Engineer: The target is 2,3,4,5-tetrahydropyridine-2,6-dicarboxylate N-acetyltransferase from Bacillota, possibly a single domain of it: MPYEYDGIKPKIDETVFIAPGAIVVGRVEIGPNSSIWYNSVVRADVDTITIGSRTNIQDGSILHEHTGFPLVIGDRVTVGHRALLHGCTIEDDAYIGMGVIVLNGAHVGAGAVVGAGSLVLQGQRIPAGMLAMGLPAKVVRELKEGEYERFRGAVGRYQNLAEIHNRLLE

The starting design is a 64-residue minibinder: LDDPNDPEEQAFVRSILEEIASNNFSEKDVVDNAWIVALAFYEDEDEIEAQTEEYMNYVRALRQ

In silico complex, binder last:
């Protein structure tokens, strides 16, 4: 649940679903219709975390930042299960696969996809619309239009799931 | 990742599939993540679908 740190409370839109076991601490802003899933940690105690609208942070993910490296996540982003995002920028419509690690200063461009289990290095930039994968991540190719649409479907699915889970937990 | 026959790339893919399989996540999320792995090696739609199904056979066997 949301926790104050050093006199600062998270600013969370009333439409946001926060699942049981999720911890949100400090200088965090979360936009409308986003969801923070079971056992995820969103902790902003040395800089800031901003999460846009219609973004889902899936189960067990860890979001943290570093002084001078705020964590910025845009709109309609899917952050897969058990991802670790630390002090990076994830632009609108990006898809972060399960178990991905994104380090300080890294930049994942709009509509880009980072494949499951990949490591995005400090300061690394994944261009918009590109698929990247590996340890460390390398740009593989541009996504095709149909592939794009499939990834974007997760946004709507998670909005529906958030509504269902919210009613279930009432 | 650029050679699906490279033993090191195969080992990396296997470790990703094992991580995917070890979690209690929805089938759609699991399939989409396996599909992303196939996208890294193939551009042809039929090959991507075939490879995704092979990955999912492996994942499902691990989840038993």
């Amino acid at each position: 649940m949301p926790y104050e740190y050093d006199g600062i409370k998270p600013k969370i839109d009333e439409t946001v679903f926060i699942a049981p076991g999720a911890i949100v601490v400090g200088r965090v802003e979360i936009g409308p219709n986003s969801s923070i899933w079971y056992n995820s940690v969103v902790r902003a105690d040395v800089d800031t975390i901003t999460i846009g609208s219609r973004t889902n942070i899936q189960d067990g993910s860890i979001l943290h930042e570093h002084t001078g490296f705020p964590l910025v996540i845009g709109d309609r982003v899917t952050v897969g299960h058990r991802a670790l995002l630390h002090g990076c920028t994830i632009e609108d419509d990006a898809y972060i696969g399960m178990g991905v690690i994104v380090l300080n200063g890294a930049h994942v461009g709009a509509g880009a996809v980072v494949g499951a289990g990949s490591l995005v290095l400090q300061g690394q930039r994944i261009p918009a619309g590109m698929l990247a994968m590996g340890l460390p991540a390398k740009v593989v190719r541009e996504l095709k239009e149909g592939e794009y649409e499939r990834f974007r479907g997760a946004v709507g699915r998670y909005q529906n799931l958030a509504e269902i889970h919210n009613r279930l937990l009432e | 990742l650029d050679d699906p026959n490279d033993p090191e790339e195969q080992a990396f893919v296997r470790s990703i599939l094992e991580e995917i399989a070890s979690n209690n996540f929805s089938e759609k999320d699991v399939v989409d993540n396996a599909w992303i792995v196939a996208l890294a090696f193939y551009e042809d739609e039929d090959e991507i679908e075939a490879q995704t199904e092979e990955y999912m056979n492996y994942v499902r066997a691990l989840r038993q």

How does it sit on the target?

Analyst: It has no reliable placement. All structures and binding effects here are computed predictions, not measurements. Each trial mutates the best binder so far, called the reference, and residues belong to the binder unless I assign them to the target.

Engineer: In what direction, if any, does E19->L in helix 1 move binding?

Analyst: Predicted binding stays put. Neither the charged nor the hydrophobic version settles into a clear pose, so there are no contacts to interpret. E19 stays.

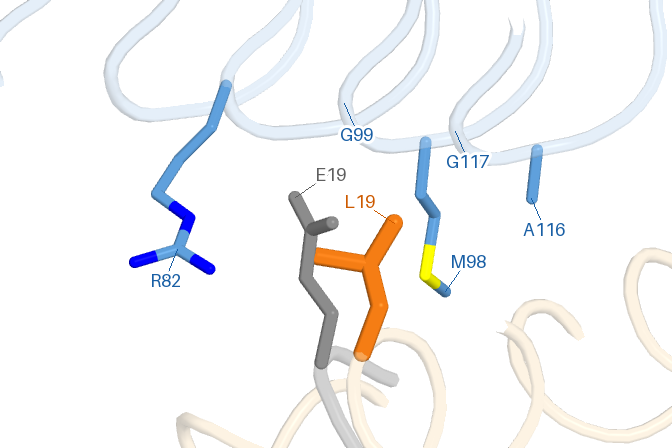
E19->L, with the old side chain gray, the new one orange, and target residues including R82, M98 and G99 blue. The close-ups each come from a single predicted structure, whose polar contacts are dashed; the text goes by what most predictions agree on, which may be fewer bonds.

Engineer: With N23->T in the loop and K28->E in helix 2, is the binder tighter or looser?

Analyst: Tighter, by prediction, and both mutations carry forward. A defined pose appears, with T23 grazing target R82 and M98, and E28 resting against target R157. Replacing a positive charge with a negative one beside arginine plausibly helps, but neither mutation is isolated.

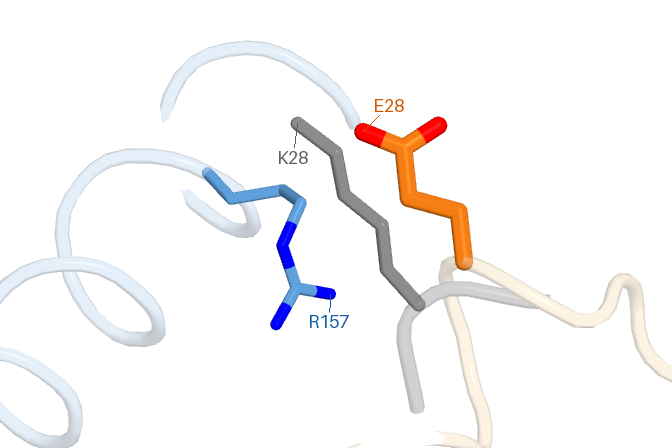
K28->E beside target R157.

Engineer: What does D32->V in helix 2 do to affinity?

Analyst: It sharply reduces predicted affinity. D32 forms salt bridges with target R150 and R157. Valine cannot pair with either arginine, which probably explains why the pose becomes uncertain.

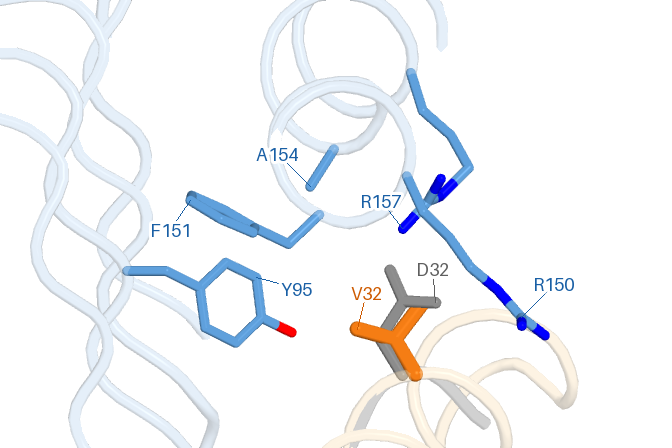
D32->V with target R150, F151 and R157.

Engineer: Does F25->A in the loop retain, exceed or fall short of the reference's binding?

Analyst: It exceeds it in the model and becomes the reference. Phenylalanine lies against target D59 and H81, alanine against target H81 and M98. D29 loses a hydrogen bond to target H81 but escapes the like charge of target D59, while I16, I20 and S22 gain contacts. The smaller residue seems to let the binder seat better.

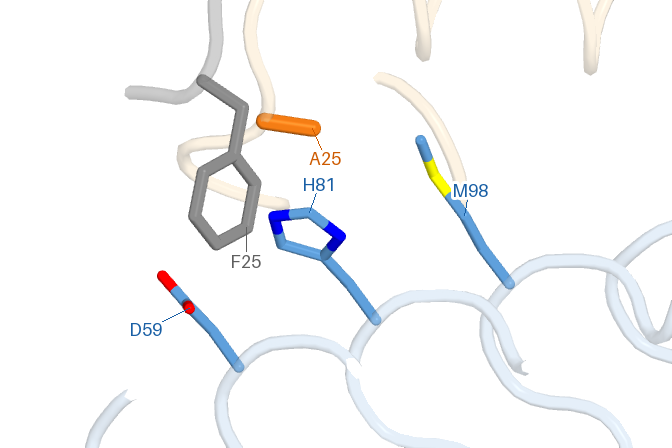
F25->A among target D59, H81 and M98.

Engineer: How does A25->L, together with V31->E in helix 2, change binding?

Analyst: The pair severely erodes predicted binding. In the reference, A25 nestles against target H81 and M98, and V31 only brushes target R150. The variant has no dependable pose. Leucine may crowd the loop, though the glutamate could also be responsible.

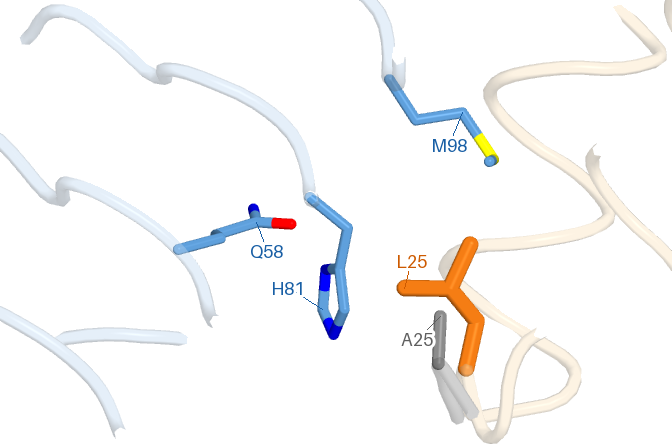
A25->L with target Q58, H81 and M98.

Engineer: Does D2->L, in the N-terminal loop, strengthen binding?

Analyst: Yes, predicted binding strengthens, and L2 is kept. Aspartate has no lasting contact, whereas leucine meets target V140, probably adding hydrophobic burial. Its neighbour L1 shifts from target M133 to target R141.

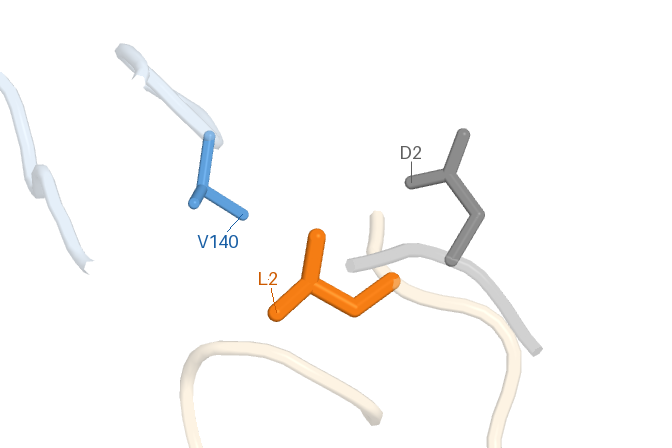
D2->L beside target V140.

Engineer: Which way does binding move with A25->M plus D29->E in helix 2?

Analyst: Steeply downward, in the prediction. M25 still touches target H81 and M98. D29 has a salt bridge to target R157 and both hydrogen-bonds and packs with target Y158. The longer E29 hydrogen-bonds to target H81 and Y158 but loses the bridge. Keeping the charge may not be enough, although the methionine confounds that reading.

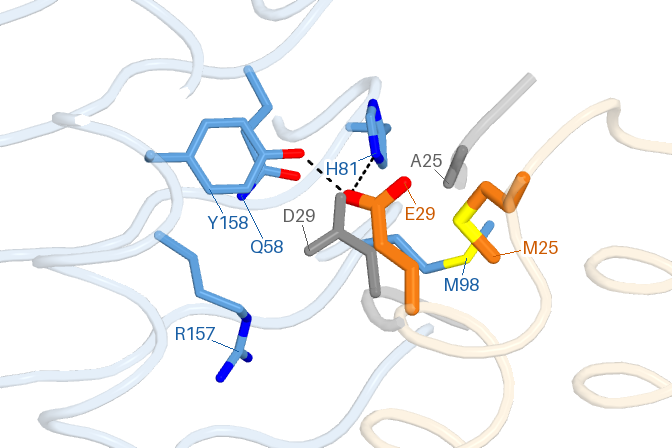
D29->E and A25->M with target H81, M98, R157 and Y158.

Engineer: Do V30->A and I36->A, both in helix 2, make a tighter or looser binder?

Analyst: Neither. Computed affinity roughly matches the reference, which stands. Position 30 skims target M98 either way. A36 keeps isoleucine's contact with target F151 but gives up target Y95 and V113. New contacts from N33 and L39 may compensate.

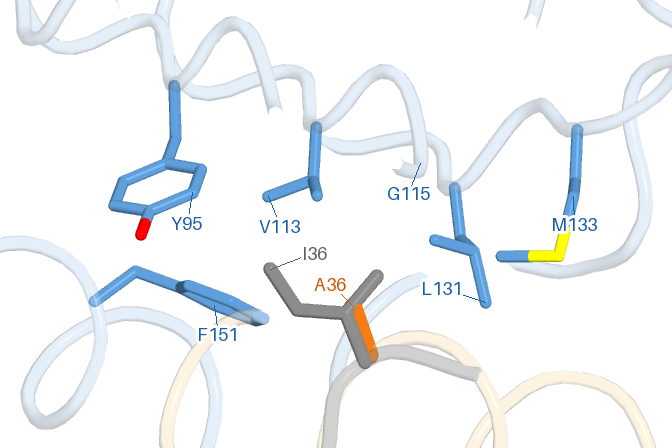
I36->A with target Y95, V113 and F151.

Engineer: What does A25->E do to affinity?

Analyst: It greatly reduces expected affinity. Glutamate keeps the contact with target H81, loses target M98, and brings a negative charge close to target D59. Repulsion is a likely cause, and S22 also loses its hydrogen bond to target R82.

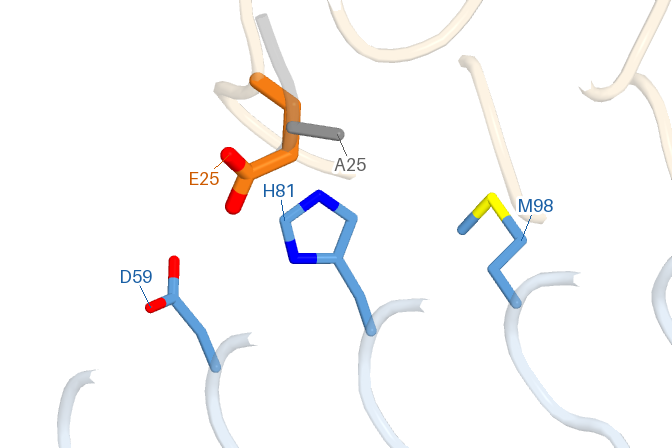
A25->E near target D59, H81 and M98.

Engineer: Does D29->W match, exceed or fall short of the reference?

Analyst: Its predicted binding falls far short. Tryptophan lies against target Y158 and L161, but sacrifices the salt bridge to target R157 and the hydrogen bond to target Y158. Loop contacts from N24 and A25 go too. A large hydrophobic surface apparently cannot replace those polar interactions.

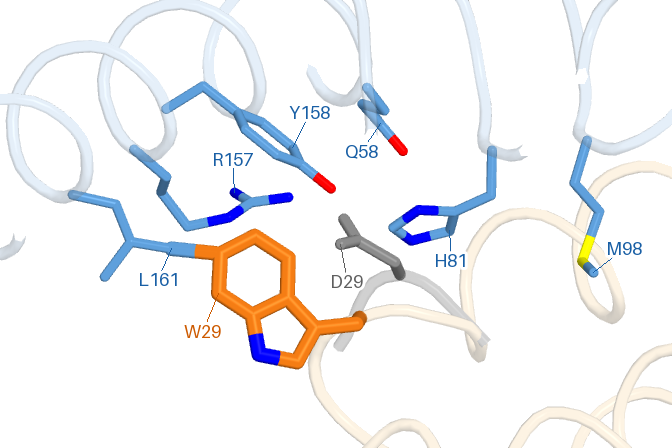
D29->W with target R157, Y158 and L161.

Engineer: Briefly, how does N33->F in helix 2 change binding?

Analyst: It erodes modelled binding badly. N33 hydrogen-bonds to target Y95 and to the backbone of target M98, against which it also packs. Phenylalanine is bulkier and can make neither bond, which may be why the binder no longer has a clear placement.

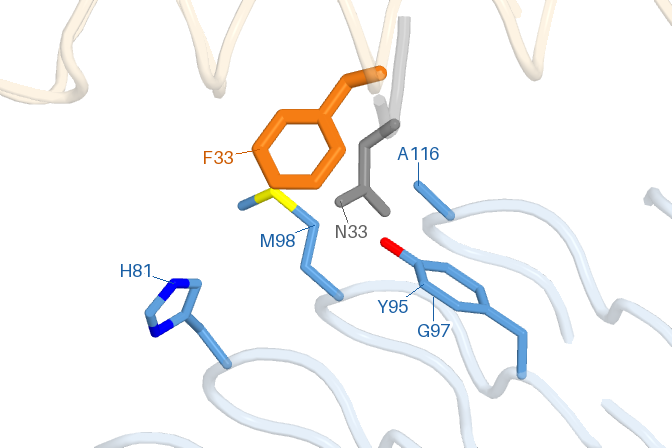
N33->F among target Y95, G97 and M98.

Engineer: Does I36->A with the neighbouring V37->I strengthen binding?

Analyst: Yes, it is predicted to, and both enter the reference. A36 again keeps only target F151, and I37 sits on target M133 as valine does. The extra methyl group may fit that methionine better. The earlier trial with I36->A points toward I37, but it also contains V30->A, so the credit remains unassigned.

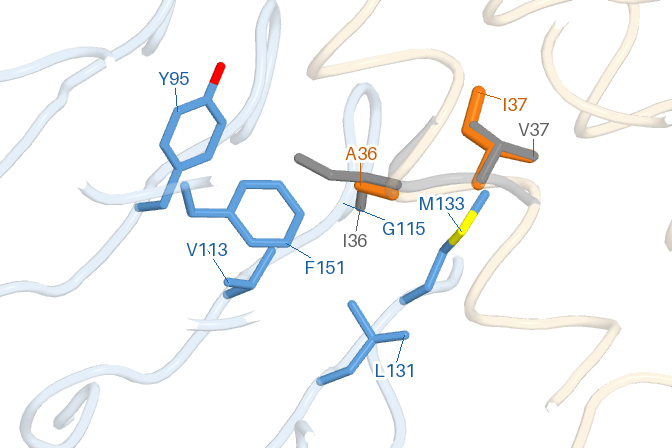
I36->A and V37->I with target Y95, V113, M133 and F151.

Engineer: In what direction does N24->G in the loop move binding?

Analyst: None to speak of in the prediction, so N24 stays. Asparagine hydrogen-bonds to target D59, while glycine makes no persistent contact. That bond seems to contribute little overall, or glycine's flexibility offsets its loss.

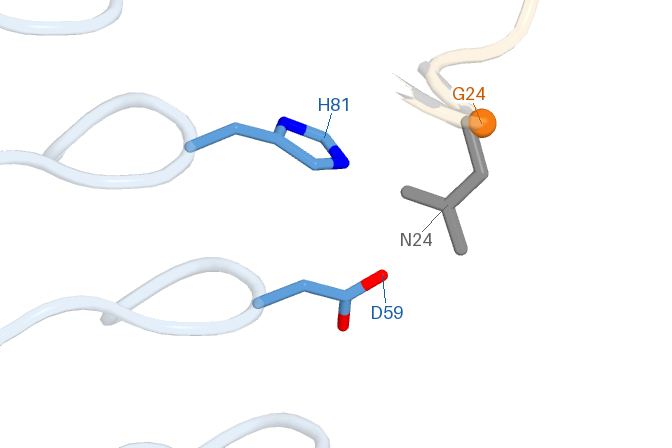
N24->G near target D59 and H81.

Engineer: Is A25->I with Y42->N, in the loop after helix 2, tighter or looser?

Analyst: Looser, as modelled. I25 keeps alanine's partners, target H81 and M98. Y42 only grazes target R141, whereas N42 makes a backbone hydrogen bond with it. D29 gains a bond to target H81, and N24 loses its bond to target D59. Isoleucine's bulk may displace the loop, but the contacts do not settle the cause.

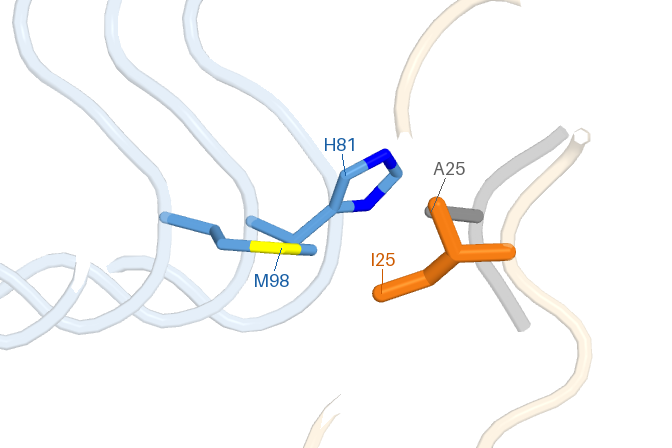
A25->I beside target H81 and M98.

Engineer: What does I16->A in helix 1 do to affinity?

Analyst: It raises predicted affinity, giving a new reference. Isoleucine presses against target A116, which alanine scarcely reaches. N33 also loses its contact there, but I20 gains one, F12 reaches target S118, and E19 meets target G99. Trimming one side chain probably lets the rest of helix 1 lie closer.

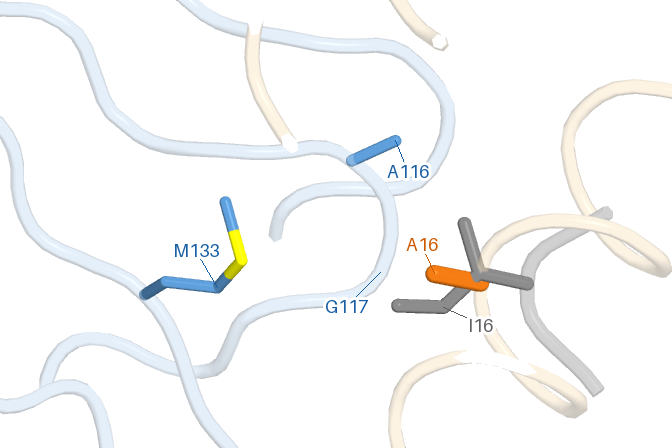
I16->A with target A116, G117 and M133.

Engineer: How does D29->K measure up to the reference's binding?

Analyst: It falls far short, by prediction. Lysine still touches target Y158, but aspartate's hydrogen bond and salt bridge are gone, and T23, N24 and A25 each lose a contact. A positive charge probably suits the neighbourhood of target R157 poorly.

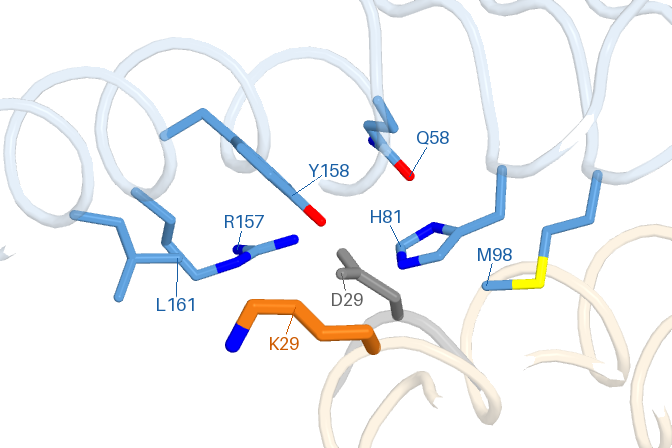
D29->K with target H81, R157 and Y158.

Engineer: And how does D29->H change binding?

Analyst: It erodes computed binding, though less than lysine does. Histidine also rests on target Y158 without aspartate's hydrogen bond or salt bridge. The loop keeps its contacts, which may explain the milder loss.

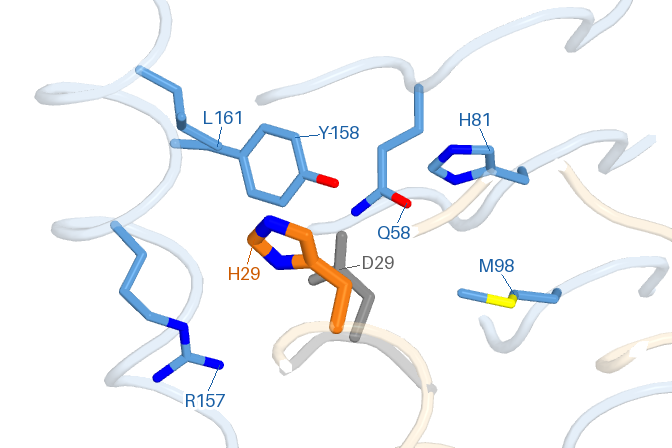
D29->H with target H81, R157 and Y158.

Engineer: Does D29->K combined with I37->L strengthen binding?

Analyst: No, predicted binding gets weaker. K29 again lacks aspartate's polar contacts, and E28 stops packing against target R157. L37, like isoleucine, touches target M133. The drop is smaller than with D29->K alone, so leucine may cushion it, perhaps through the new contacts made by L2, V30 and N33.

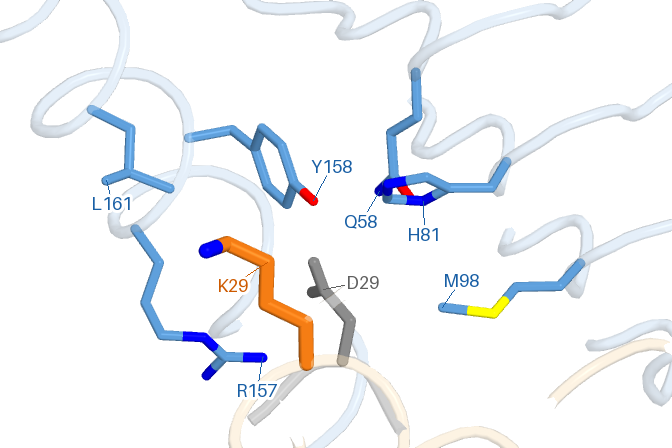
D29->K with target M98, R157 and Y158.

Engineer: Which design comes out best overall?

Analyst: The one carrying D2->L, I16->A, N23->T, F25->A, K28->E, I36->A and V37->I. It ranks far above the start, and its predicted interface is confident. Its sequence is: LLDPNDPEEQAFVRSALEEIASTNASEEDVVDNAWAIALAFYEDEDEIEAQTEEYMNYVRALRQ

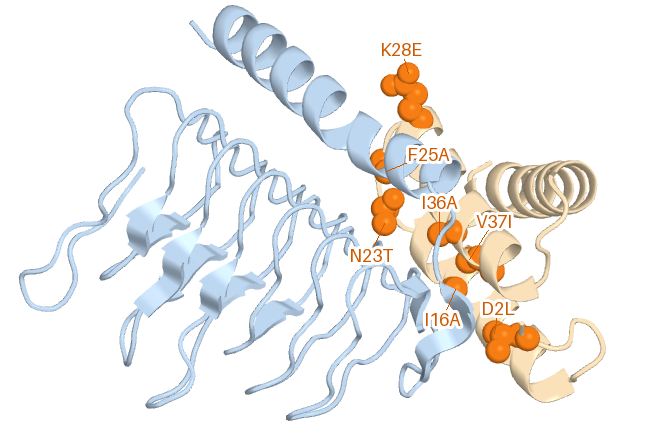
The whole final complex, with the target pale blue, the binder pale orange, and side chains that differ from the start as orange spheres.

Engineer: So what does this target want from a binder?

Analyst: The predictions favor an acidic face on helix 2, where E28, D29 and D32 pair with target R157, and D32 also with target R150. Aspartate at 29, which additionally bonds to target Y158, outranks every variant that replaces it. Position 33 suits a compact polar residue like asparagine, bonding to target Y95 and the backbone of target M98.

Around that polar core, they favor hydrophobic packing, with L2 on target V140 and I37 on target M133. The model also places F12 against target M133 and L135, and W35 and L39 against target F151, with salt bridges from E9, E19 and E49 to target K138, R82 and R150 respectively. No trial establishes what those contacts contribute.

Small residues are preferred at 16 and 25, where alanine seems to let neighbours engage, and alanine is tolerated at 36. The predictions argue against negative charge or phenylalanine at 25, and probably other bulky residues there. They also disfavor lysine or a ring at 29, and trading the polar side chains at 32 or 33 for hydrophobic ones.